# Editing a nanobody against a putative RNA-binding protein from Hamiltosporidium

The target is a putative RNA-binding protein from Hamiltosporidium, possibly a single domain of it: MIFRAHISNLHKSCTQETLLKEFKGYSNILEIKVPKNKYGYNKGYAFIDFSSSVEYLRFIKENNGTFINGKPIKIRKSKNSPLNENMVIYKK

The starting nanobody, numbered sequentially rather than by an antibody scheme: EVQLVESGGGQVETGGSLRLSCQASGSTNGIYNMAWFRQRPGKEREFVATINIDTGVKTYGSSVKGRFTISRDNAKSTVYLQMNSLKPEDTAVYYCYALLYSGTSWGQGTQVTVSS

Backbone model:
């Protein structure tokens, strides 16, 4: 089962690398998706998928409200991960 | 970046075993974890197993838990999927996946066919 968290209030400079480095204390992150605008900056939110419910709940509890690049992030539970989508779409 | 090459797919009878391999090459120091996904004909892709490269922590999808085992080599550039007690519903294309600090990478997939 895959557990998805929604992170909002992200500084526009945050990337997948920024977030993975921030969250390196977790072993079960399966994907981070950081949607970007046409200028290459993130849209202020991201999704993080976990393969463990224990790490997922710990992640939300420990990181909600922490500062990344000077802004306090907000984390909430989200719906199912899109990792179940057809693989052909992901060849880029 | 990172390229992933799967091997070990094929045909096997119900109850049989197969071992899949996925070898990572390129900037492999930037890999956070590696995983297996599968896609059955006409179905959405589903999670099979994952292993964190540094900690060795493993997680399995409920449909394969107890039958499949993910592991890695000492160099942490190759992962394996040992598939035991195979069933016809395990018939799928199996994809290797890597989550990188800088992105993601997918293999091209390897076909596994389990006949009754």
């Amino acid at each position: 089962m895959i557990f998805r968290a929604h992170i909002s209030n992200l500084h526009k400079s945050c990337t997948q690398e920024t977030l993975l480095k921030e969250f390196k204390g977790y072993s079960n992150i399966l994907e981070i998706k950081v949607p970007k605008n046409k200028y290459g900056y993130n849209k202020g939110y991201a999704f993080i998928d976990f393969s463990s419910s224990v790490e997922y709940l710990r992640f939300i509890k420990e990181n909600n409200g922490t500062f990344i690049n000077g802004k306090p992030i907000k984390i909430r539970k989200s719906k199912n991960s899109p990792l179940n989508e057809n693989m052909v779409i992901y060849k880029k | 970046e990172v390229q992933l090459v799967e091997s070990g797919g094929g045909q096997v009878e119900t109850g049989g075993s197969l071992r899949l391999s996925c070898q990572a090459s390129g900037s492999t120091n930037g890999i956070y974890n590696m995983a297996w996904f599968r896609q059955r004909p006409g179905k959405e892709r589903e999670f099979v197993a994952t292993i964190n490269i540094d900690t060795g922590v493993k997680t399995y999808g409920s449909s394969v838990k107890g039958r499949f085992t993910i592991s890695r080599d000492n160099a942490k550039s190759t992962v394996y999927l040992q598939m035991n007690s195979l069933k016809p519903e395990d018939t799928a294309v199996y994809y290797c996946y890597a989550l990188l600090y800088s992105g993601t990478s997918w293999g091209q997939g390897t076909q596994v066919t389990v006949s009754s």

Every structure and every verdict on binding here comes from computation, not from experiment.

## L99Y/S102H

The L99Y/S102H design is predicted to be severely damaging. In the starting nanobody, L99 of CDR3 packs against target L20, I29, L30 and E31, while S102 only grazes target Q16. The edited binder has no reliable pose. Tyrosine may be too bulky for the largely nonpolar site that leucine fills, although the histidine could also contribute.

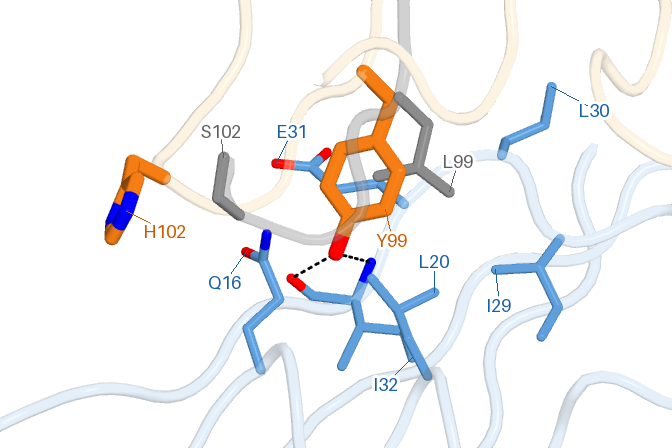
L99Y/S102H near target Q16, L20, I29, L30 and E31, with old side chains in gray, new ones in orange and target residues in blue. The close-ups each come from a single predicted structure, whose polar contacts are dashed; the description keeps to bonds found in a majority of the models.

## G30S/M34I/T55S

G30S/M34I/T55S is predicted to be tolerated, ranking about level with the start, and is not carried forward. Binder positions 30 and 34 in CDR1 make no lasting target contact with either residue. In CDR2, serine preserves the hydrogen bond from position 55 to target S27, suggesting that threonine's methyl group is dispensable.

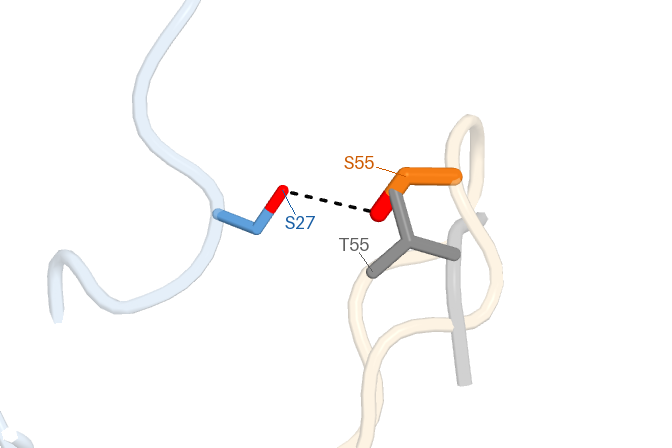
T55S beside target S27.

## N52Y/L99I

With N52Y/L99I, predicted affinity is far lower than for the start. Binder N52 in CDR2 originally rests against target S27, and L99 against the patch around target I29. The variant cannot be placed with confidence. A large ring at 52 could crowd the target loop, or isoleucine's branch near the backbone could spoil the fit at 99.

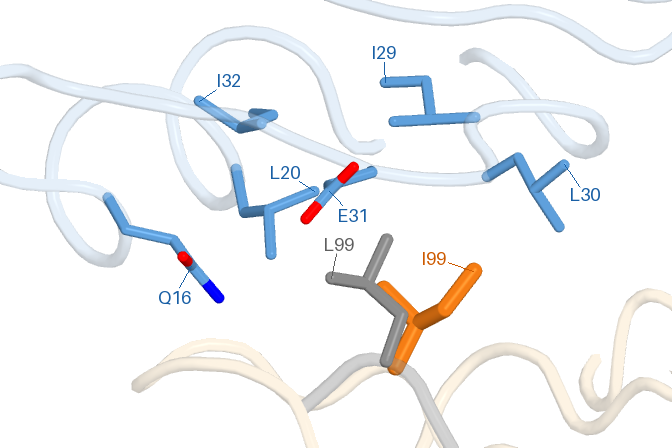
L99I overlaid on the earlier design's pose, near target L20, I29, L30 and E31.

## Y32F/L99Y

The calculation strongly disfavors Y32F/L99Y. Binder Y32 in CDR1 packs against target L20 and I29 and hydrogen-bonds to the backbone of target Y26. Phenylalanine keeps the ring but lacks the hydroxyl. No dependable pose emerges, and because the same happens in the other design containing L99Y, suspicion falls mainly on that edit.

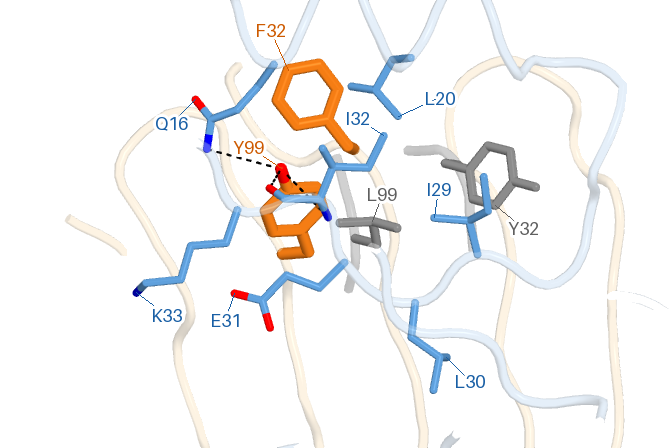
Y32F/L99Y among target L20, I29, L30 and E31.

## V57T/L100V/Y101Q

V57T/L100V/Y101Q ranks far lower than the start. Binder V57 touches target S27, and the L100 backbone hydrogen-bonds to target Q16. Binder Y101 lies against L20 and K21 of a target helix and makes a backbone-to-backbone hydrogen bond with E17. Losing its broad aromatic face is a plausible cost, but the variant has no trustworthy pose, and the edits cannot be separated.

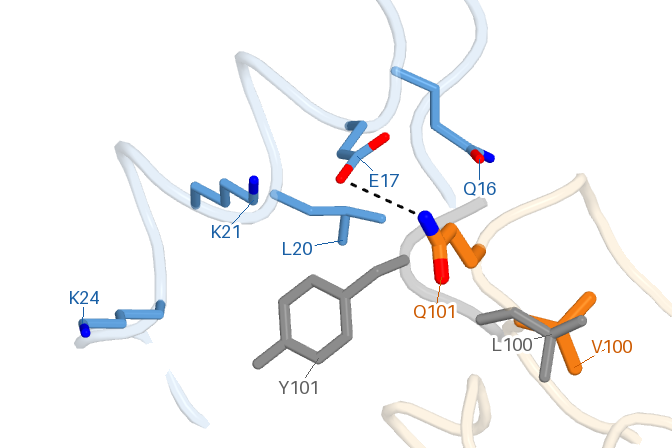
L100V/Y101Q beside target Q16, E17, L20, K21 and K24.

## T59E

T59E is predicted to be advantageous and becomes the best design so far. Binder T59 in CDR2 hydrogen-bonds to target N28 and packs against S51. Glutamate gives up that bond and keeps the packing. A longer polar side chain may suit this serine-bearing loop, but the contacts alone do not explain the gain.

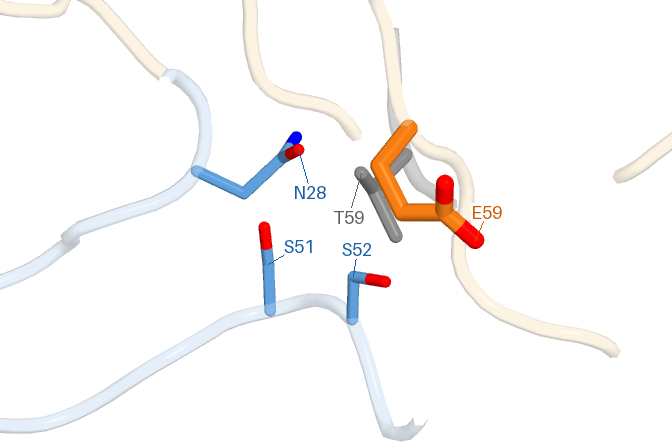
T59E near target N28, S51 and S52.

## Y32F/K58P/S102R

Added to T59E, Y32F/K58P/S102R is superior by the score, and all three edits are carried forward. Where binder S102 merely brushes target Q16, arginine packs against target E17 and forms a salt bridge with it. Binder Y101 also gains packing on E17.

Binder F32 loses the bond to the target Y26 backbone but keeps L20 and I29 and adds K24. Position 58 goes from a glancing contact with target N28 to no steady contact, and binder T55 loses its bond to target S27. The new charge pair is an attractive explanation, though no edit is isolated.

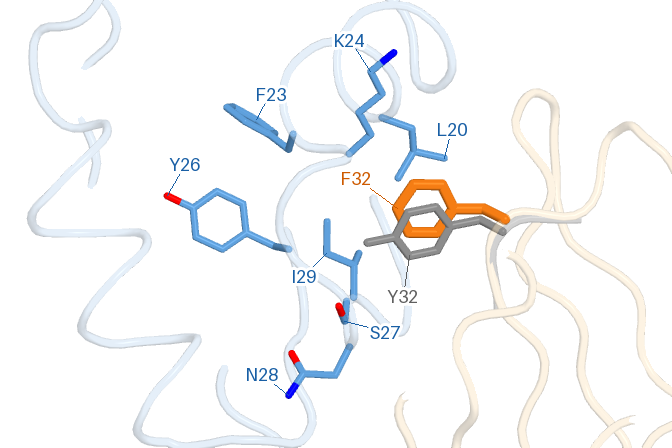
Y32F among target L20, K24, Y26 and I29.

## E59K

E59K is strongly disfavored by the calculation relative to the best design so far. In that design, binder E59 packs against target S51 and S52, whereas the lysine variant has no credible pose. Both side chains are long and flexible, so the reversed charge may matter, although E59 shows no salt bridge that would account for it.

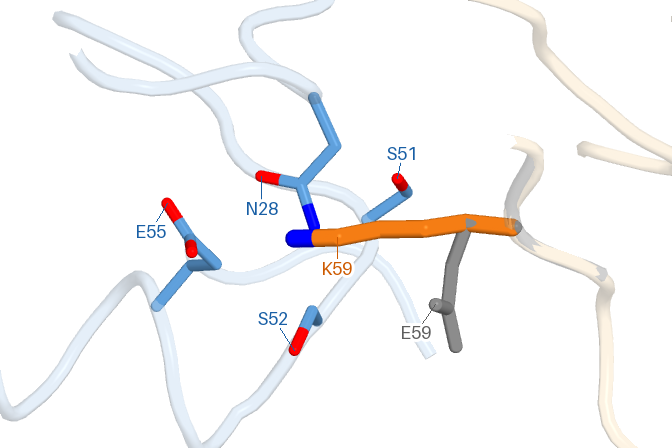
E59K superimposed on the earlier design's pose, near target N28, S51, S52 and E55.

## T50N/Y101W

Predicted affinity is higher with T50N/Y101W, which becomes the best design so far. In CDR2, binder N50 retains threonine's packing on target L30 and adds hydrogen bonds to target N28 and S51, as suits an amide that can both donate and accept.

Binder W101 keeps tyrosine's contacts with target L20 and K21 and extends to K24, its larger ring plausibly covering the hydrocarbon stems of the lysines. It gives up E17, and its backbone now bonds to Q16. Elsewhere, binder F37 gains packing on target I2, T55 regains its bond to S27, and F32 loses contact with I29. Either edit, or both, could supply the improvement.

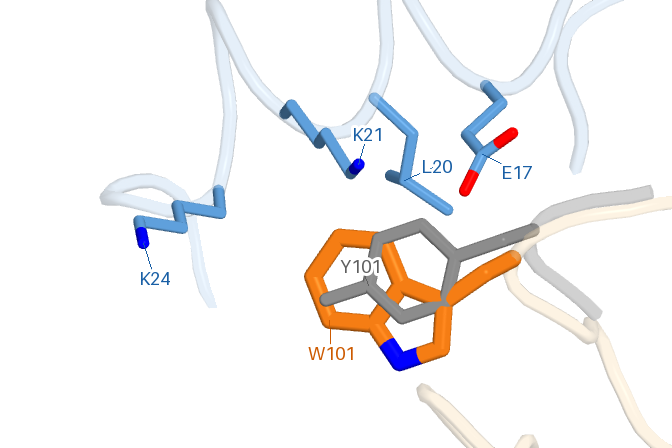
Y101W against target E17, L20, K21 and K24.

## E59L

E59L is markedly inferior by the score. Whereas glutamate packs against target S51 and S52, leucine makes only slight contact with them and with N28. The rest of CDR2 suffers too: binder N50 loses its hydrogen bond to target N28, and binder N52 and T55 lose theirs to target S27. A nonpolar side chain seems poorly matched to this polar surface and may unsettle its neighbors.

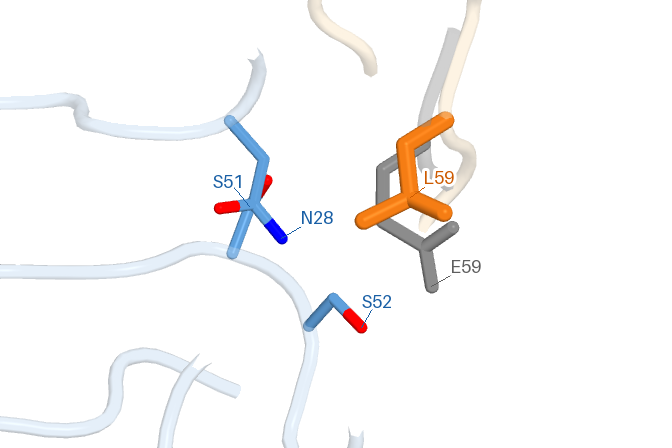
E59L near target N28, S51 and S52.

## F32I/L99G

The F32I/L99G design ranks far below the best design so far. Binder F32 and L99 both press on target L20, with F32 also reaching K24 and L99 covering I29, L30 and E31. The edits remove a ring and an entire side chain, probably hollowing out this shared patch. The modelled complex is too uncertain to show new contacts.

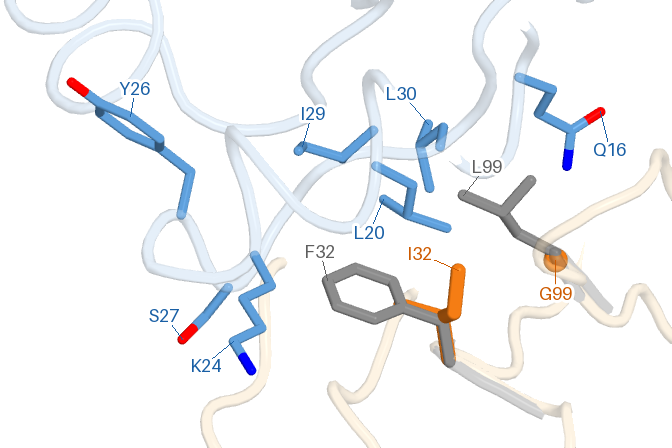
F32I/L99G laid over the earlier design's pose, near target L20, K24, I29 and L30.

## N33E/G103L

For N33E/G103L, the predicted damage is large. Binder N33 in CDR1 hydrogen-bonds to the target backbone at S27 and I29, and the backbone of binder G103 bonds to target Q16. A glutamate side chain cannot donate hydrogen bonds as asparagine does, and leucine adds bulk and restricts the loop. Either might explain why no convincing pose is found.

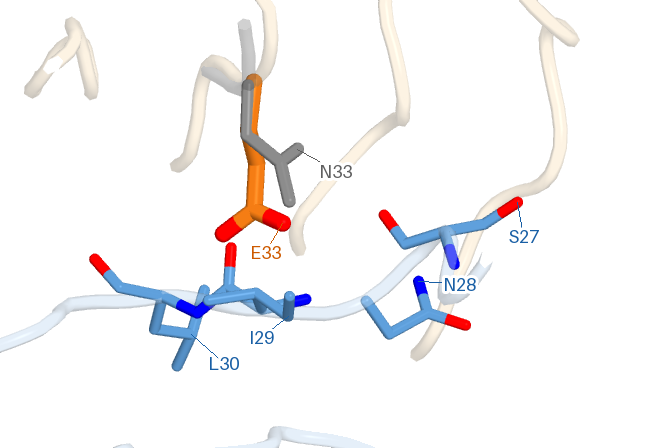
N33E overlaid on the earlier design's pose, beside target S27, N28, I29 and L30.

## L99S/G103N

Predicted affinity is much lower for L99S/G103N. Serine is small and polar, a poor substitute for the leucine packed against target L20, I29 and L30. Asparagine adds a side chain where the binder's glycine approaches target Q16 with its backbone. The binding geometry is unresolved, so both explanations remain inferences.

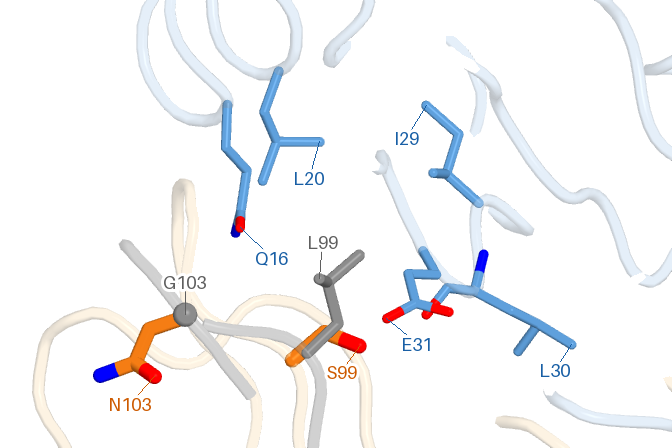
L99S/G103N placed on the earlier design's pose, near target Q16, L20, I29 and L30.

## G103S

G103S alone ranks lower than the best design so far. Serine retains the backbone hydrogen bond to target Q16, but binder W101 loses its own bond to that residue. In CDR2, the bonds from binder N50 to target N28 and from T55 to S27 also disappear. Glycine may permit a CDR3 shape that even a small side chain disturbs.

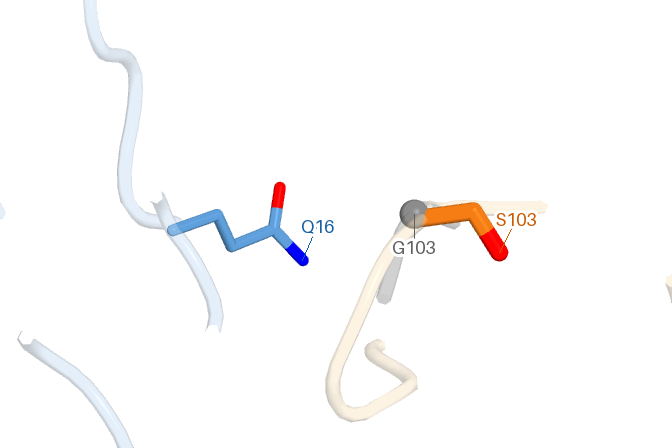
G103S beside target Q16.

## N50E/T55S/L100H

The calculation heavily disfavors N50E/T55S/L100H. Binder N50 bonds to target N28 and S51 while touching L30, T55 bonds to S27, and the L100 backbone bonds to Q16. The variant yields no reliable arrangement. T55S was tolerated earlier, so a charge placed against target L30 or the histidine in CDR3 is the likelier cause.

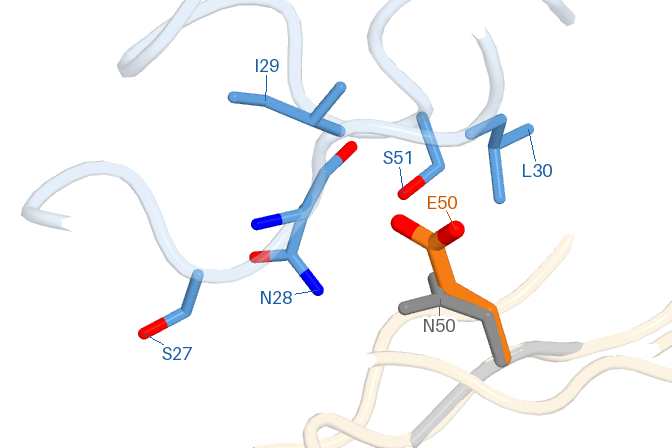
N50E superimposed on the earlier design's pose, near target N28, L30 and S51.

## P58K/E59T

P58K/E59T, which restores two starting residues, is inferior by the score. Binder K58 makes no steady contact where proline grazes target N28, and T59 keeps target S51 but loses S52. Binder N50 loses its bonds to target N28 and S51, and N52 its bond to the S27 backbone. This agrees with the earlier preference for glutamate at 59, although proline's rigidity may also help organize CDR2.

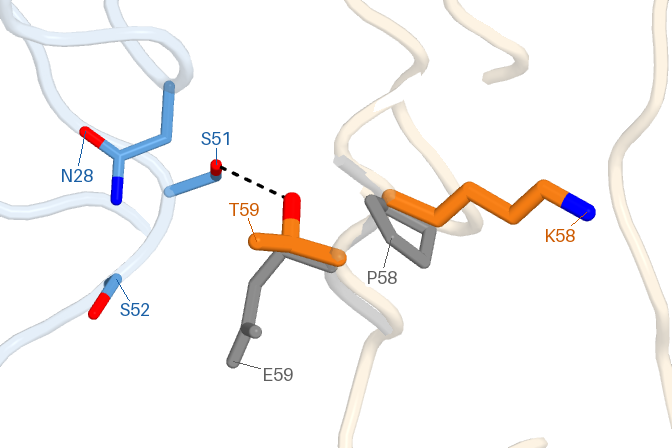
P58K/E59T near target N28, S51 and S52.

## Y97M/L99V/L100D

Y97M/L99V/L100D is predicted to be highly damaging. Binder Y97 in CDR3 hydrogen-bonds to the target L30 backbone and packs against L83, and methionine has neither its hydroxyl nor its ring. Valine shortens the side chain at 99, while aspartate brings a charge to the backbone contact with target Q16. With no well-defined pose, the loss cannot be apportioned.

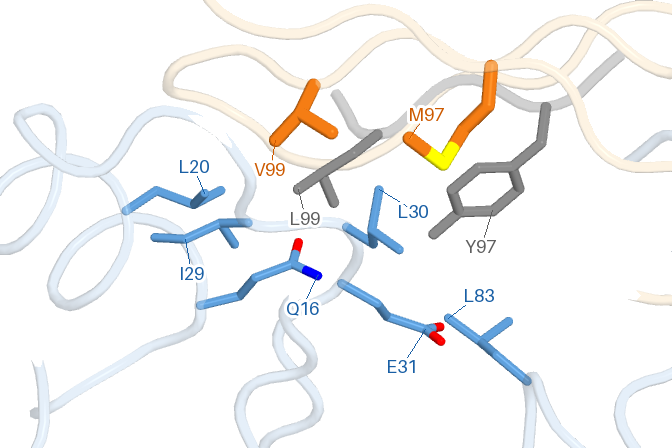
Y97M/L99V laid over the earlier design's pose, near target L20, I29, L30 and L83.

## V57I

The calculation finds V57I tolerated, about equal to the best design so far, and the edit is not kept. Both valine and isoleucine at binder position 57 pack against target S27. The extra carbon finds no new partner, which probably explains the unchanged standing.

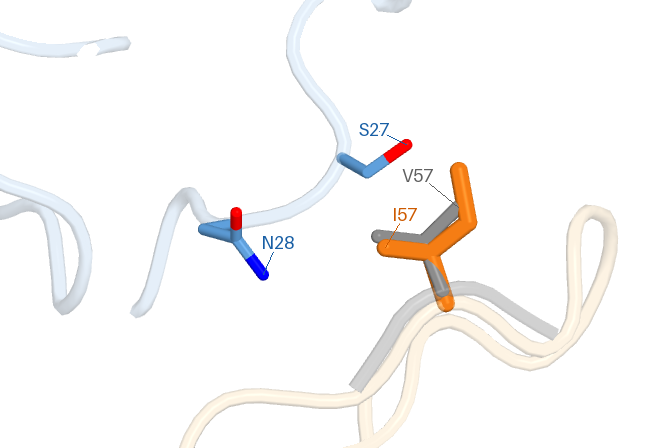
V57I beside target S27 and N28.

## What the predictions favor against this target

The best design overall carries Y32F/T50N/K58P/T59E/Y101W/S102R. It ranks far higher than the start, and its interface is predicted with confidence.

Its sequence is: EVQLVESGGGQVETGGSLRLSCQASGSTNGIFNMAWFRQRPGKEREFVANINIDTGVPEYGSSVKGRFTISRDNAKSTVYLQMNSLKPEDTAVYYCYALLWRGTSWGQGTQVTVSS

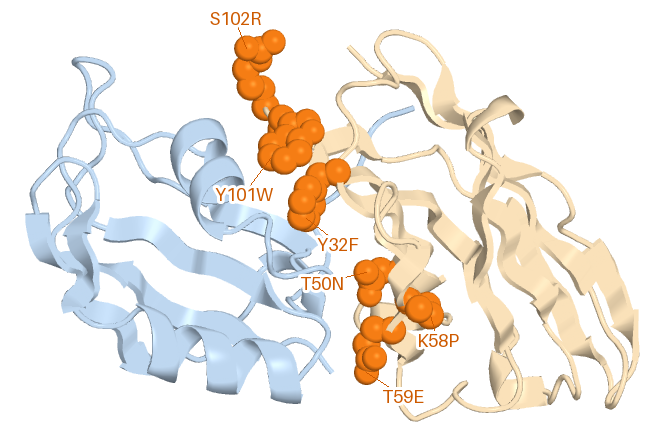
The final complex, with the target in pale blue, the binder in pale orange and side chains that differ from the start as orange spheres.

Around target L20, I29 and L30, the predictions favor close nonpolar packing: leucine at binder position 99, with aromatic rings at 32 and 101 extending toward the target's lysines. Every design replacing L99 ranks far lower, although each also contains another edit. At target Q16 and E17, the preferred binder offers backbone hydrogen bonds from CDR3, arginine at 102 and glycine at 103. The benefits of F32, N50, P58, W101 and R102 are seen only in combinations.

Toward target S27, N28, S51 and S52, the predictions favor polar partners: asparagines at binder positions 33, 50 and 52, a hydroxyl at 55 and glutamate at 59. Position 57 accepts valine or isoleucine. Binder Y97 bonds to the target L30 backbone, while framework residues F37, F47 and W106, never edited here, cover a nonpolar surface that includes target I2, L30 and L83.

The clearest things to avoid, each disfavored by the calculation as a single edit, are lysine or leucine at binder position 59 and even a side chain as small as serine at 103. Replacing L99, or introducing glutamate at 33 or 50, also looks risky, on the less direct evidence of combined edits.